Interviewer: The target is phosphoglycerate mutase from Ktedonobacterales: MRIVVVRHGQDEHGYRGGWSQRGLTEEGKMQSQLLAKHLSNSWQPLKFLISSDLRRARETAEYISQEMELPIHSSPLWREMNNGELAGMPNSLAEQLYPGLFASSLEMDEPYPHGESPRQFFQRITHAFEGLCEKMITLQISSEIIVVTHGGVITILSYFLNGSVWSNKEPAIPTNAASIHEISYQEGKWLFTTQNHIDHLSIKG

The starting nanobody, numbered sequentially along its chain, is: DVQLVESGGGLVQPGGSLRLSCAASESILGAGWLAWYRQGPGEQRELVAVIIRDEKTAYADSVKGRFTISRDNAKNMVYLLMSNLRPEDTAVYYCNRNGEDPWGQGTQVTVSS

Co-folded model of the target and the binder:
């Protein structure tokens, strides 16, 4: 049993992320094509494709879906942290309207304006992941699942599976655009076996 | 999906005033940030004014003190009151939510003597 977690391709610089619906850049589209080709050449068949329903994740998943002929199962459970009013806002505007407001500035139970708190984000992601794992075990799914998601989600999963305490004040892990992070079930435990793999993004011409 | 339709543009003399309107297809109470942008001939689209749900506002320096953004949640309307207009304010004006696609057709404002 294996879960292949993927961060979406590059999106536009200069904007707050979170629940932004801004799409992929041209570079992000190319990264997604290379990612899809790499996943299609896996010697182990991947059978299910799950994606965050945010545009940048959905667009990335569409390249995988077309290349591998897999339907996309979209879910809001795999979204990045809900930054509420700041979603997609130009960085200079966000600083003007909400000076100094970032995920790292929040207390654990303090939500973004009309968004979610770090604790709510952590709970949403860990419940989504545990629910997925429980289904895989219960249904004896021997194939692999692809999950297209976001950097904050992958960071939470890294801390959660490593048994470390996560908070919004702890360092994020490296999650390059269109990076691959593999989680395997081994001896009754789920653990990362690959993190931030980007070799597929190197174009040799 | 909230659709936004701009109206109220026209020809106006320098120093004049104009009120732009933006009609939303559904409630704007749950929307993030609402904005007016403008695009002059051969120029990039620029952010002009923003209003968020608690009616906090922000303006581009070029229009600060002359333009006022407002919203009417009951009518699902966003407005841009433009005063002391200058020739450099000539542009197509767009209403938008969260800076996201798709964009409306916009409304032309022409400031000319």
């Amino acid at each position: 049993m294996r879960i292949v977690v993927v961060r979406h391709g590059q999106d536009e610089h200069g904007y707050r992320g979170g629940w932004s619906q801004r799409g992929l850049t041209e570079e992000g589209k190319m990264q997604s094509q290379l990612l899809a080709k790499h996943l299609s050449n896996s010697w182990q068949p991947l059978k299910f494709l799950i994606s965050s329903d945010l545009r940048r994740a959905r667009e990335t998943a569409e390249y995988i879906s077309q290349e591998m002929e897999l339907p996309i199962h979209s879910s809001p459970l795999w979204r990045e942290m809900n930054n509420g009013e700041l979603a997609g806002m130009p960085n200079s505007l966000a600083e003007q309207l909400y000076p100094g407001l970032f995920a790292s500035s929040l207390e654990m139970d303090e939500p973004y304006p009309h968004g979610e708190s770090p604790r709510q984000f952590f709970q949403r992601i860990t419940h989504a992941f545990e629910g997925l794992c429980e289904k895989m075990i219960t249904l004896q799914i021997s194939s692999e699942i692809i999950v297209v998601t976001h950097g904050g989600v992958i960071t939470i999963l890294s801390y959660f599976l490593n048994g470390s305490v996560w908070s919004n004040k702890e360092p994020a892990i490296p999650t390059n655009a269109a990076s691959i992070h593999e989680i395997s079930y081994q001896e009754g435990k789920w653990l990362f076996t690959t993190q931030n793999h980007i070799d597929h993004l190197s174009i040799k011409g | 999906d909230v659709q936004l339709v701009e109206s109220g543009g026209g020809l106006v003399q320098p120093g004049g005033s104009l009120r732009l309107s933006c009609a939303a297809s559904e409630s704007i109470l749950g929307a993030g940030w609402l904005a007016w942008y403008r695009q002059g001939p051969g120029e990039q689209r620029e952010l002009v004014a923003v209003i968020i749900r608690d009616e906090k506002t922000a303006y581009a320096d070029s229009v600060k003190g002359r333009f006022t953004i407002s919203r009417d949640n009951a009518k699902n309307m966003v407005y841009l009151l433009m005063s002391n207009l200058r020739p450099e304010d000539t542009a197509v004006y767009y209403c938008n939510r969260n800076g996201e696609d798709p964009w409306g057709q916009g409304t032309q404002v022409t400031v000319s003597s």

Designer: Every structure here, and every call on whether binding rises, falls or holds, is computed rather than measured.

Interviewer: Would ordering N98->R with G99->D, both in CDR3, give me a better binder?

Designer: Yes, a better one is predicted, so both edits carry forward. Glycine only grazes the target's R22, whereas aspartate packs against it and forms a salt bridge. The new arginine, like the asparagine, makes only light contact. This design cannot separate their contributions.

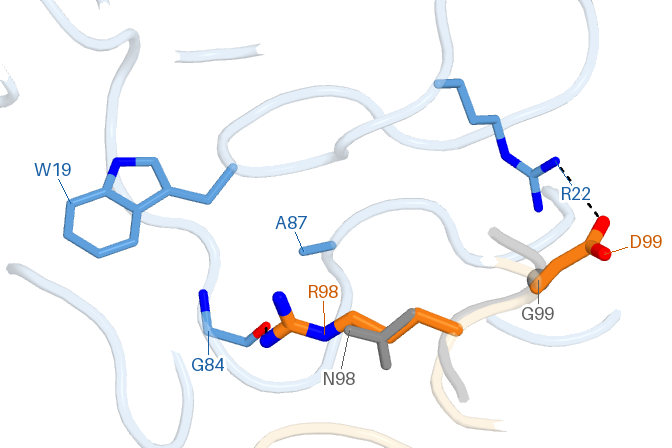
N98->R and G99->D by target W19, R22, G84 and A87, with old side chains gray, new ones orange and target residues blue. The close-ups each come from a single predicted structure, whose polar contacts are dashed; the text counts only contacts that most of the models share.

Interviewer: What do E100->I and D101->S, further along CDR3, do to affinity?

Designer: They lower predicted affinity sharply. Isoleucine still rests on the target's Q21 but cannot make glutamate's hydrogen bond to its backbone, and serine loses a faint contact with target R55. Removing negative charge from this arginine-rich patch may also hurt.

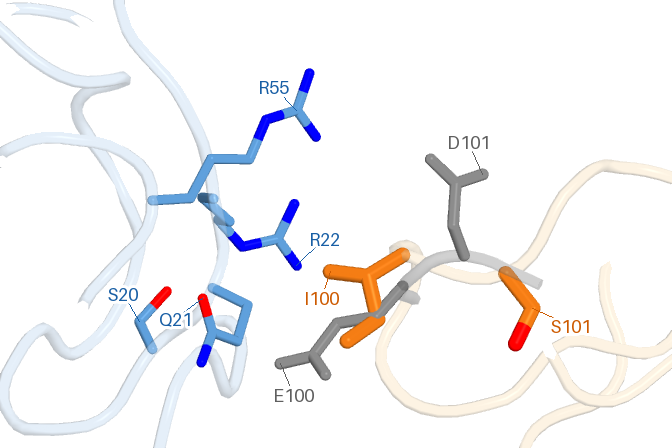
E100->I and D101->S with target S20, Q21, R22 and R55.

Interviewer: Your verdict on R53->T in CDR2 with D101->E: tighter, looser or the same?

Designer: About the same in the model, so neither is kept. Arginine's salt bridge to target E85 and hydrogen bond to H114 disappear, and neither new residue holds a steady contact. The binder's I52 and K56 gain packing on target E85 and Y98 respectively, perhaps compensating.

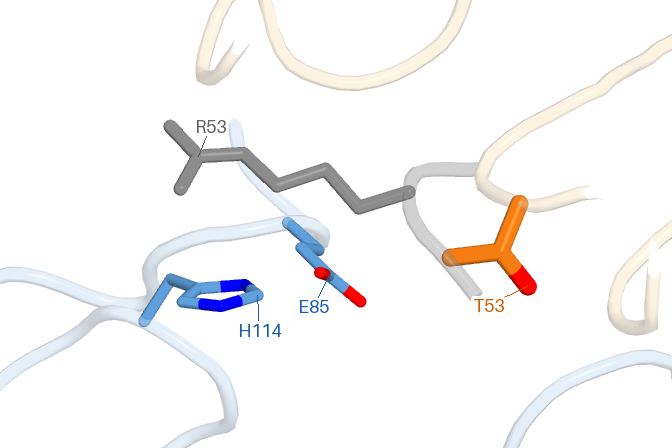
R53->T with target E85 and H114.

Interviewer: Would A58->M in CDR2 improve on the best design so far?

Designer: No, it is predicted to be much worse. Alanine sits against L97 on a target helix, and methionine reaches L93 and Q96 as well. More contact does not help here, possibly because a larger side chain crowds the helix.

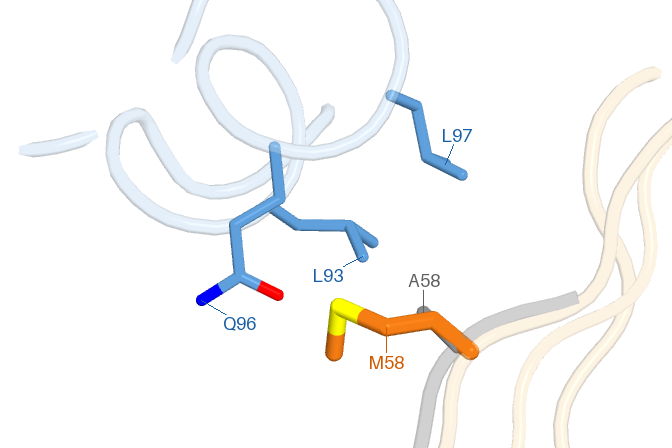
A58->M with target L93, Q96 and L97.

Interviewer: How does the binder's R98->L affect affinity?

Designer: Predicted affinity drops steeply. Arginine brushes target W19, R22, G84 and A87, while leucine yields no reliable bound structure to inspect. Such light contacts hardly explain so large a loss.

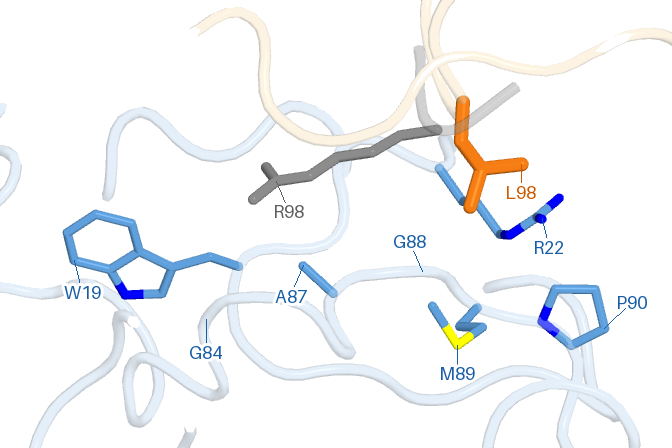
R98->L with target W19, R22, G84 and A87 through P90.

Interviewer: Tighter, looser or the same for R53->S?

Designer: Tighter, by prediction, and this becomes the best design so far. Serine gives up the salt bridge but hydrogen-bonds to target E85 and H114, with its backbone also bonding to E85. Packing on target L97 passes from the binder's A58 to I52. A small hydroxyl side chain may fit neatly here, although threonine, tried alongside another edit, made no such bonds.

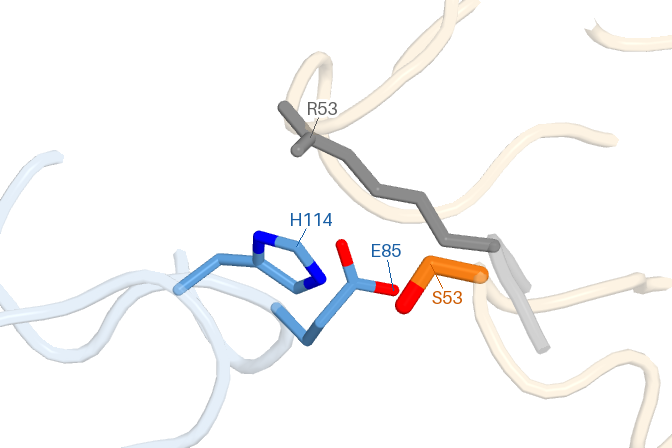
R53->S with target E85 and H114.

Interviewer: Would I get a better binder by ordering G32->R in CDR1?

Designer: No, a far worse one is expected. Glycine only skims target E85, whereas arginine packs on E85 and H114. The binder settles differently and gains contacts elsewhere, but its W33 loses a hydrogen bond to the backbone of target A87 and its packing on G88 and P90. Unseating that tryptophan is the likely cost.

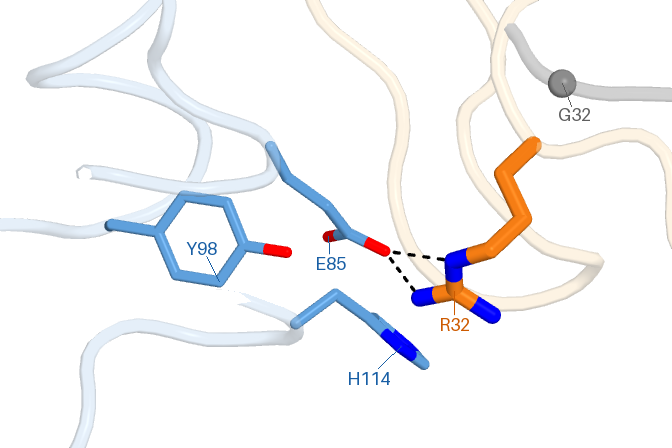
G32->R with target E85, Y98 and H114, the old binder overlaid on the new pose.

Interviewer: What happens to affinity with E100->R?

Designer: It falls heavily in the prediction. Glutamate packs on target Q21 and hydrogen-bonds to its backbone; with arginine, the model cannot place the binder with confidence. A positive charge beside target R22 is plausibly unwelcome.

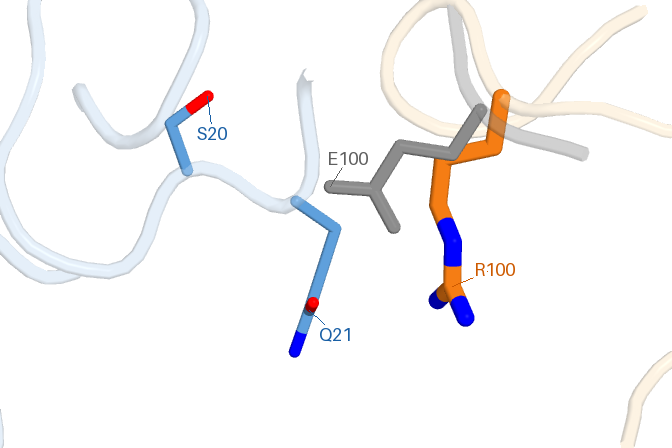
E100->R with target S20 and Q21.

Interviewer: And your verdict on I52->T in CDR2?

Designer: Predicted binding is tighter, so threonine joins the best design so far. Isoleucine packs on target L97 and Y98, while threonine only lightly touches those, E85 and M89. The binder's D54 now hydrogen-bonds to target Y98, and its K56 packs on that ring. Its W33 loses target L93, and its S53 loses the bond to H114. The smaller residue may let its neighbors settle around the tyrosine.

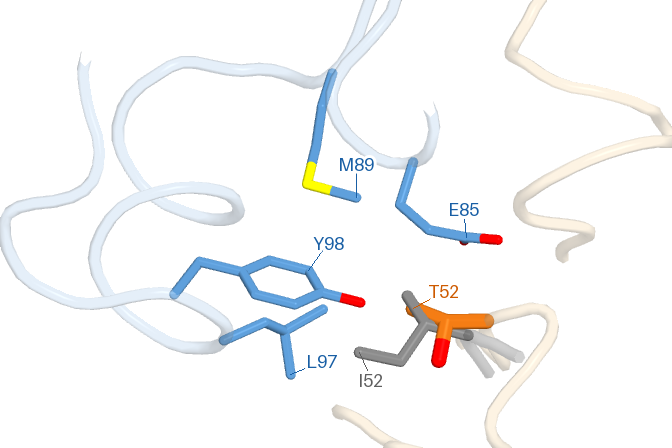
I52->T with target E85, M89, L97 and Y98.

Interviewer: Would V50->H, also in CDR2, be a better binder to order?

Designer: No, it is computed to be much worse. Valine packs on target L93, and the histidine version has no dependable pose. A larger, polar ring probably suits that hydrophobic contact poorly.

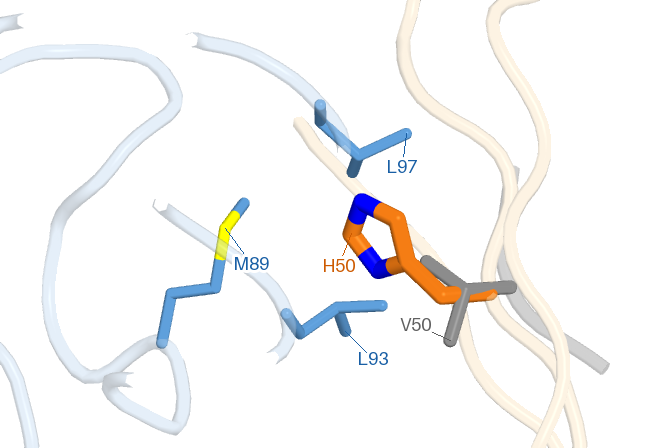
V50->H with target M89, L93 and L97.

Interviewer: What do T52->H and D101->S together do to affinity?

Designer: They lower it greatly in the model, which finds no convincing complex. Histidine may be too bulky for the spot threonine occupies, and serine cannot form the salt bridge that aspartate now makes with target R55. Either or both could be responsible.

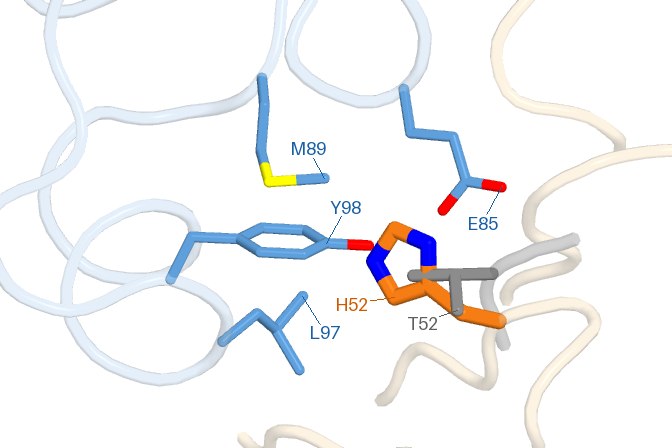
T52->H with target E85, M89, L97 and Y98.

Interviewer: Tighter, looser or the same for A58->V with D99->E?

Designer: Looser, as predicted. Valine, like methionine, extends beyond target L97 to L93 and Q96. Glutamate keeps the salt bridge to target R22 but not the packing. The binder's T52 gains packing on target L97, yet its W33, D54 and D101 lose their contacts with target G88, Y98 and R55, respectively. The extra bulk from either edit may shift the fit.

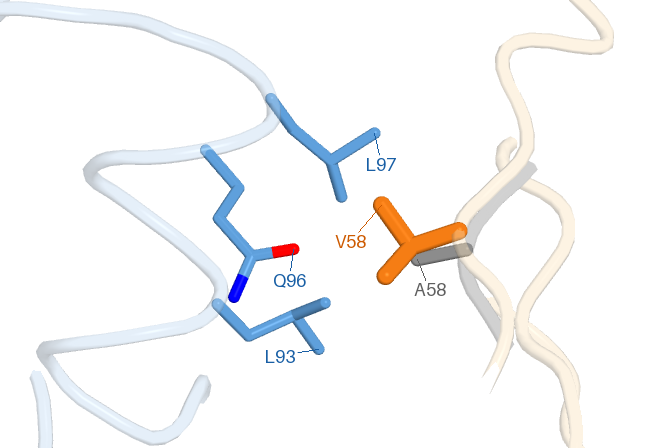
A58->V with target L93, Q96 and L97.

Interviewer: Would ordering E100->Y with D101->E get me a better binder?

Designer: No, the prediction is far worse. Tyrosine keeps the packing and backbone hydrogen bond at target Q21 and adds packing on R22, while glutamate keeps the R55 salt bridge. The binder's D99 stops packing on R22, and its W33 leaves target G88. These modest shifts do not fully explain the drop; the lost charge at binder position 100 may matter.

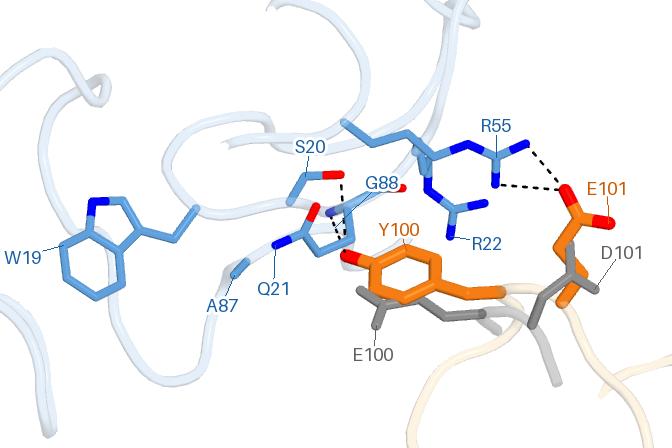
E100->Y and D101->E with target W19 through R22, R55, A87 and G88.

Interviewer: How does affinity respond to K56->E in CDR2?

Designer: It is predicted to fall a long way. Lysine lies against target Y98, whereas glutamate merely grazes L97. The binder's D54 switches its hydrogen bond from target Y98 to H114, and its W33 loses G88. Another negative charge near the binder's D54 may unsettle the loop's hold on the tyrosine.

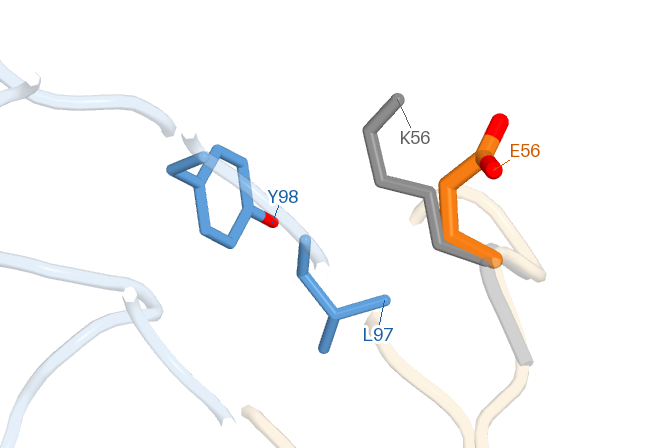
K56->E with target L97 and Y98.

Interviewer: What is the verdict on the binder's R98->S?

Designer: Much looser in the model. In the best design so far, arginine hydrogen-bonds to the backbone of target G84. Serine makes no lasting contact, and the binder's W33 again loses G88. Since leucine also fares badly, the position seems to need both reach and a hydrogen-bond donor.

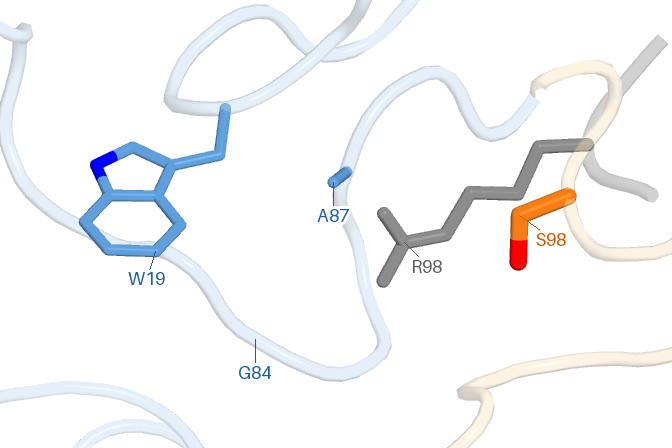
R98->S with target W19, G84 and A87.

Interviewer: Would D99->G give me a better binder?

Designer: No, an equivalent one is predicted, so aspartate stays. The salt bridge and packing on target R22 vanish, but the binder's R98 gains a backbone hydrogen bond to R22 and packs on target A87. That suggests the arginine mattered more in the original paired edit, though the surroundings have changed since.

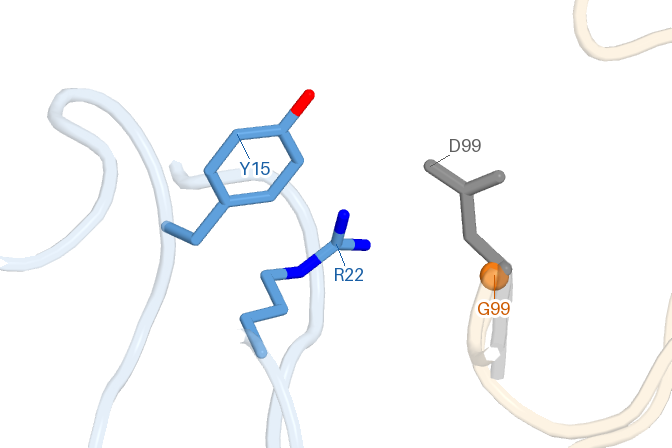
D99->G with target Y15 and R22.

Interviewer: Which design is best overall?

Designer: The one carrying I52->T, R53->S, N98->R and G99->D. It is predicted to bind far better than the start, with a confidently modelled interface: DVQLVESGGGLVQPGGSLRLSCAASESILGAGWLAWYRQGPGEQRELVAVITSDEKTAYADSVKGRFTISRDNAKNMVYLLMSNLRPEDTAVYYCNRRDEDPWGQGTQVTVSS

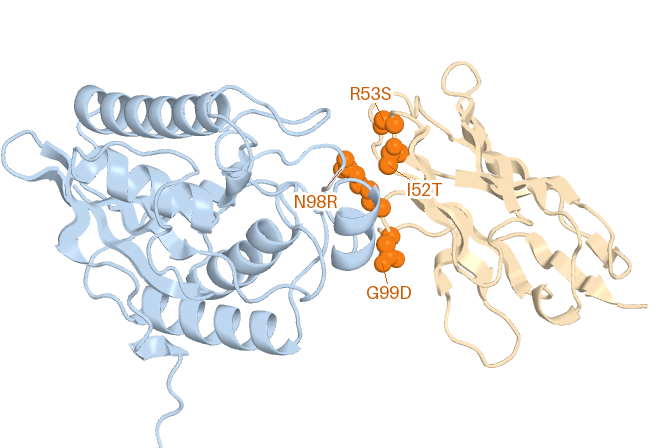
The final complex, with the target pale blue, the binder pale orange and side chains that differ from the start as orange spheres.

Interviewer: What does this target want from a binder?

Designer: The predictions favor W33 in CDR1, hydrogen-bonded to the backbone of target A87 and lying across G88, M89 and P90, with glycine before it. In CDR2 they favor compact side chains: V50 and A58 against the target's helical L93 and L97, T52 making light contact, and S53 bonding to target E85. The binder's D54 and K56 hold target Y98, although D54 sits close to the like-charged E85.

In CDR3 they favor a long donor, R98, reaching the backbone of target G84, then acidic residues: E100 at target Q21 and D101 at R55, the latter only ever edited in pairs. The binder's D99 pairs with target R22, but glycine serves about as well.

They argue against added bulk at binder positions 32, 50 and 58, and possibly 52, against reversing the charge at 56 or 100, and against replacing R98 with a short or hydrophobic residue. Extra contacts are no guarantee of better predicted binding, especially when they displace the binder's W33.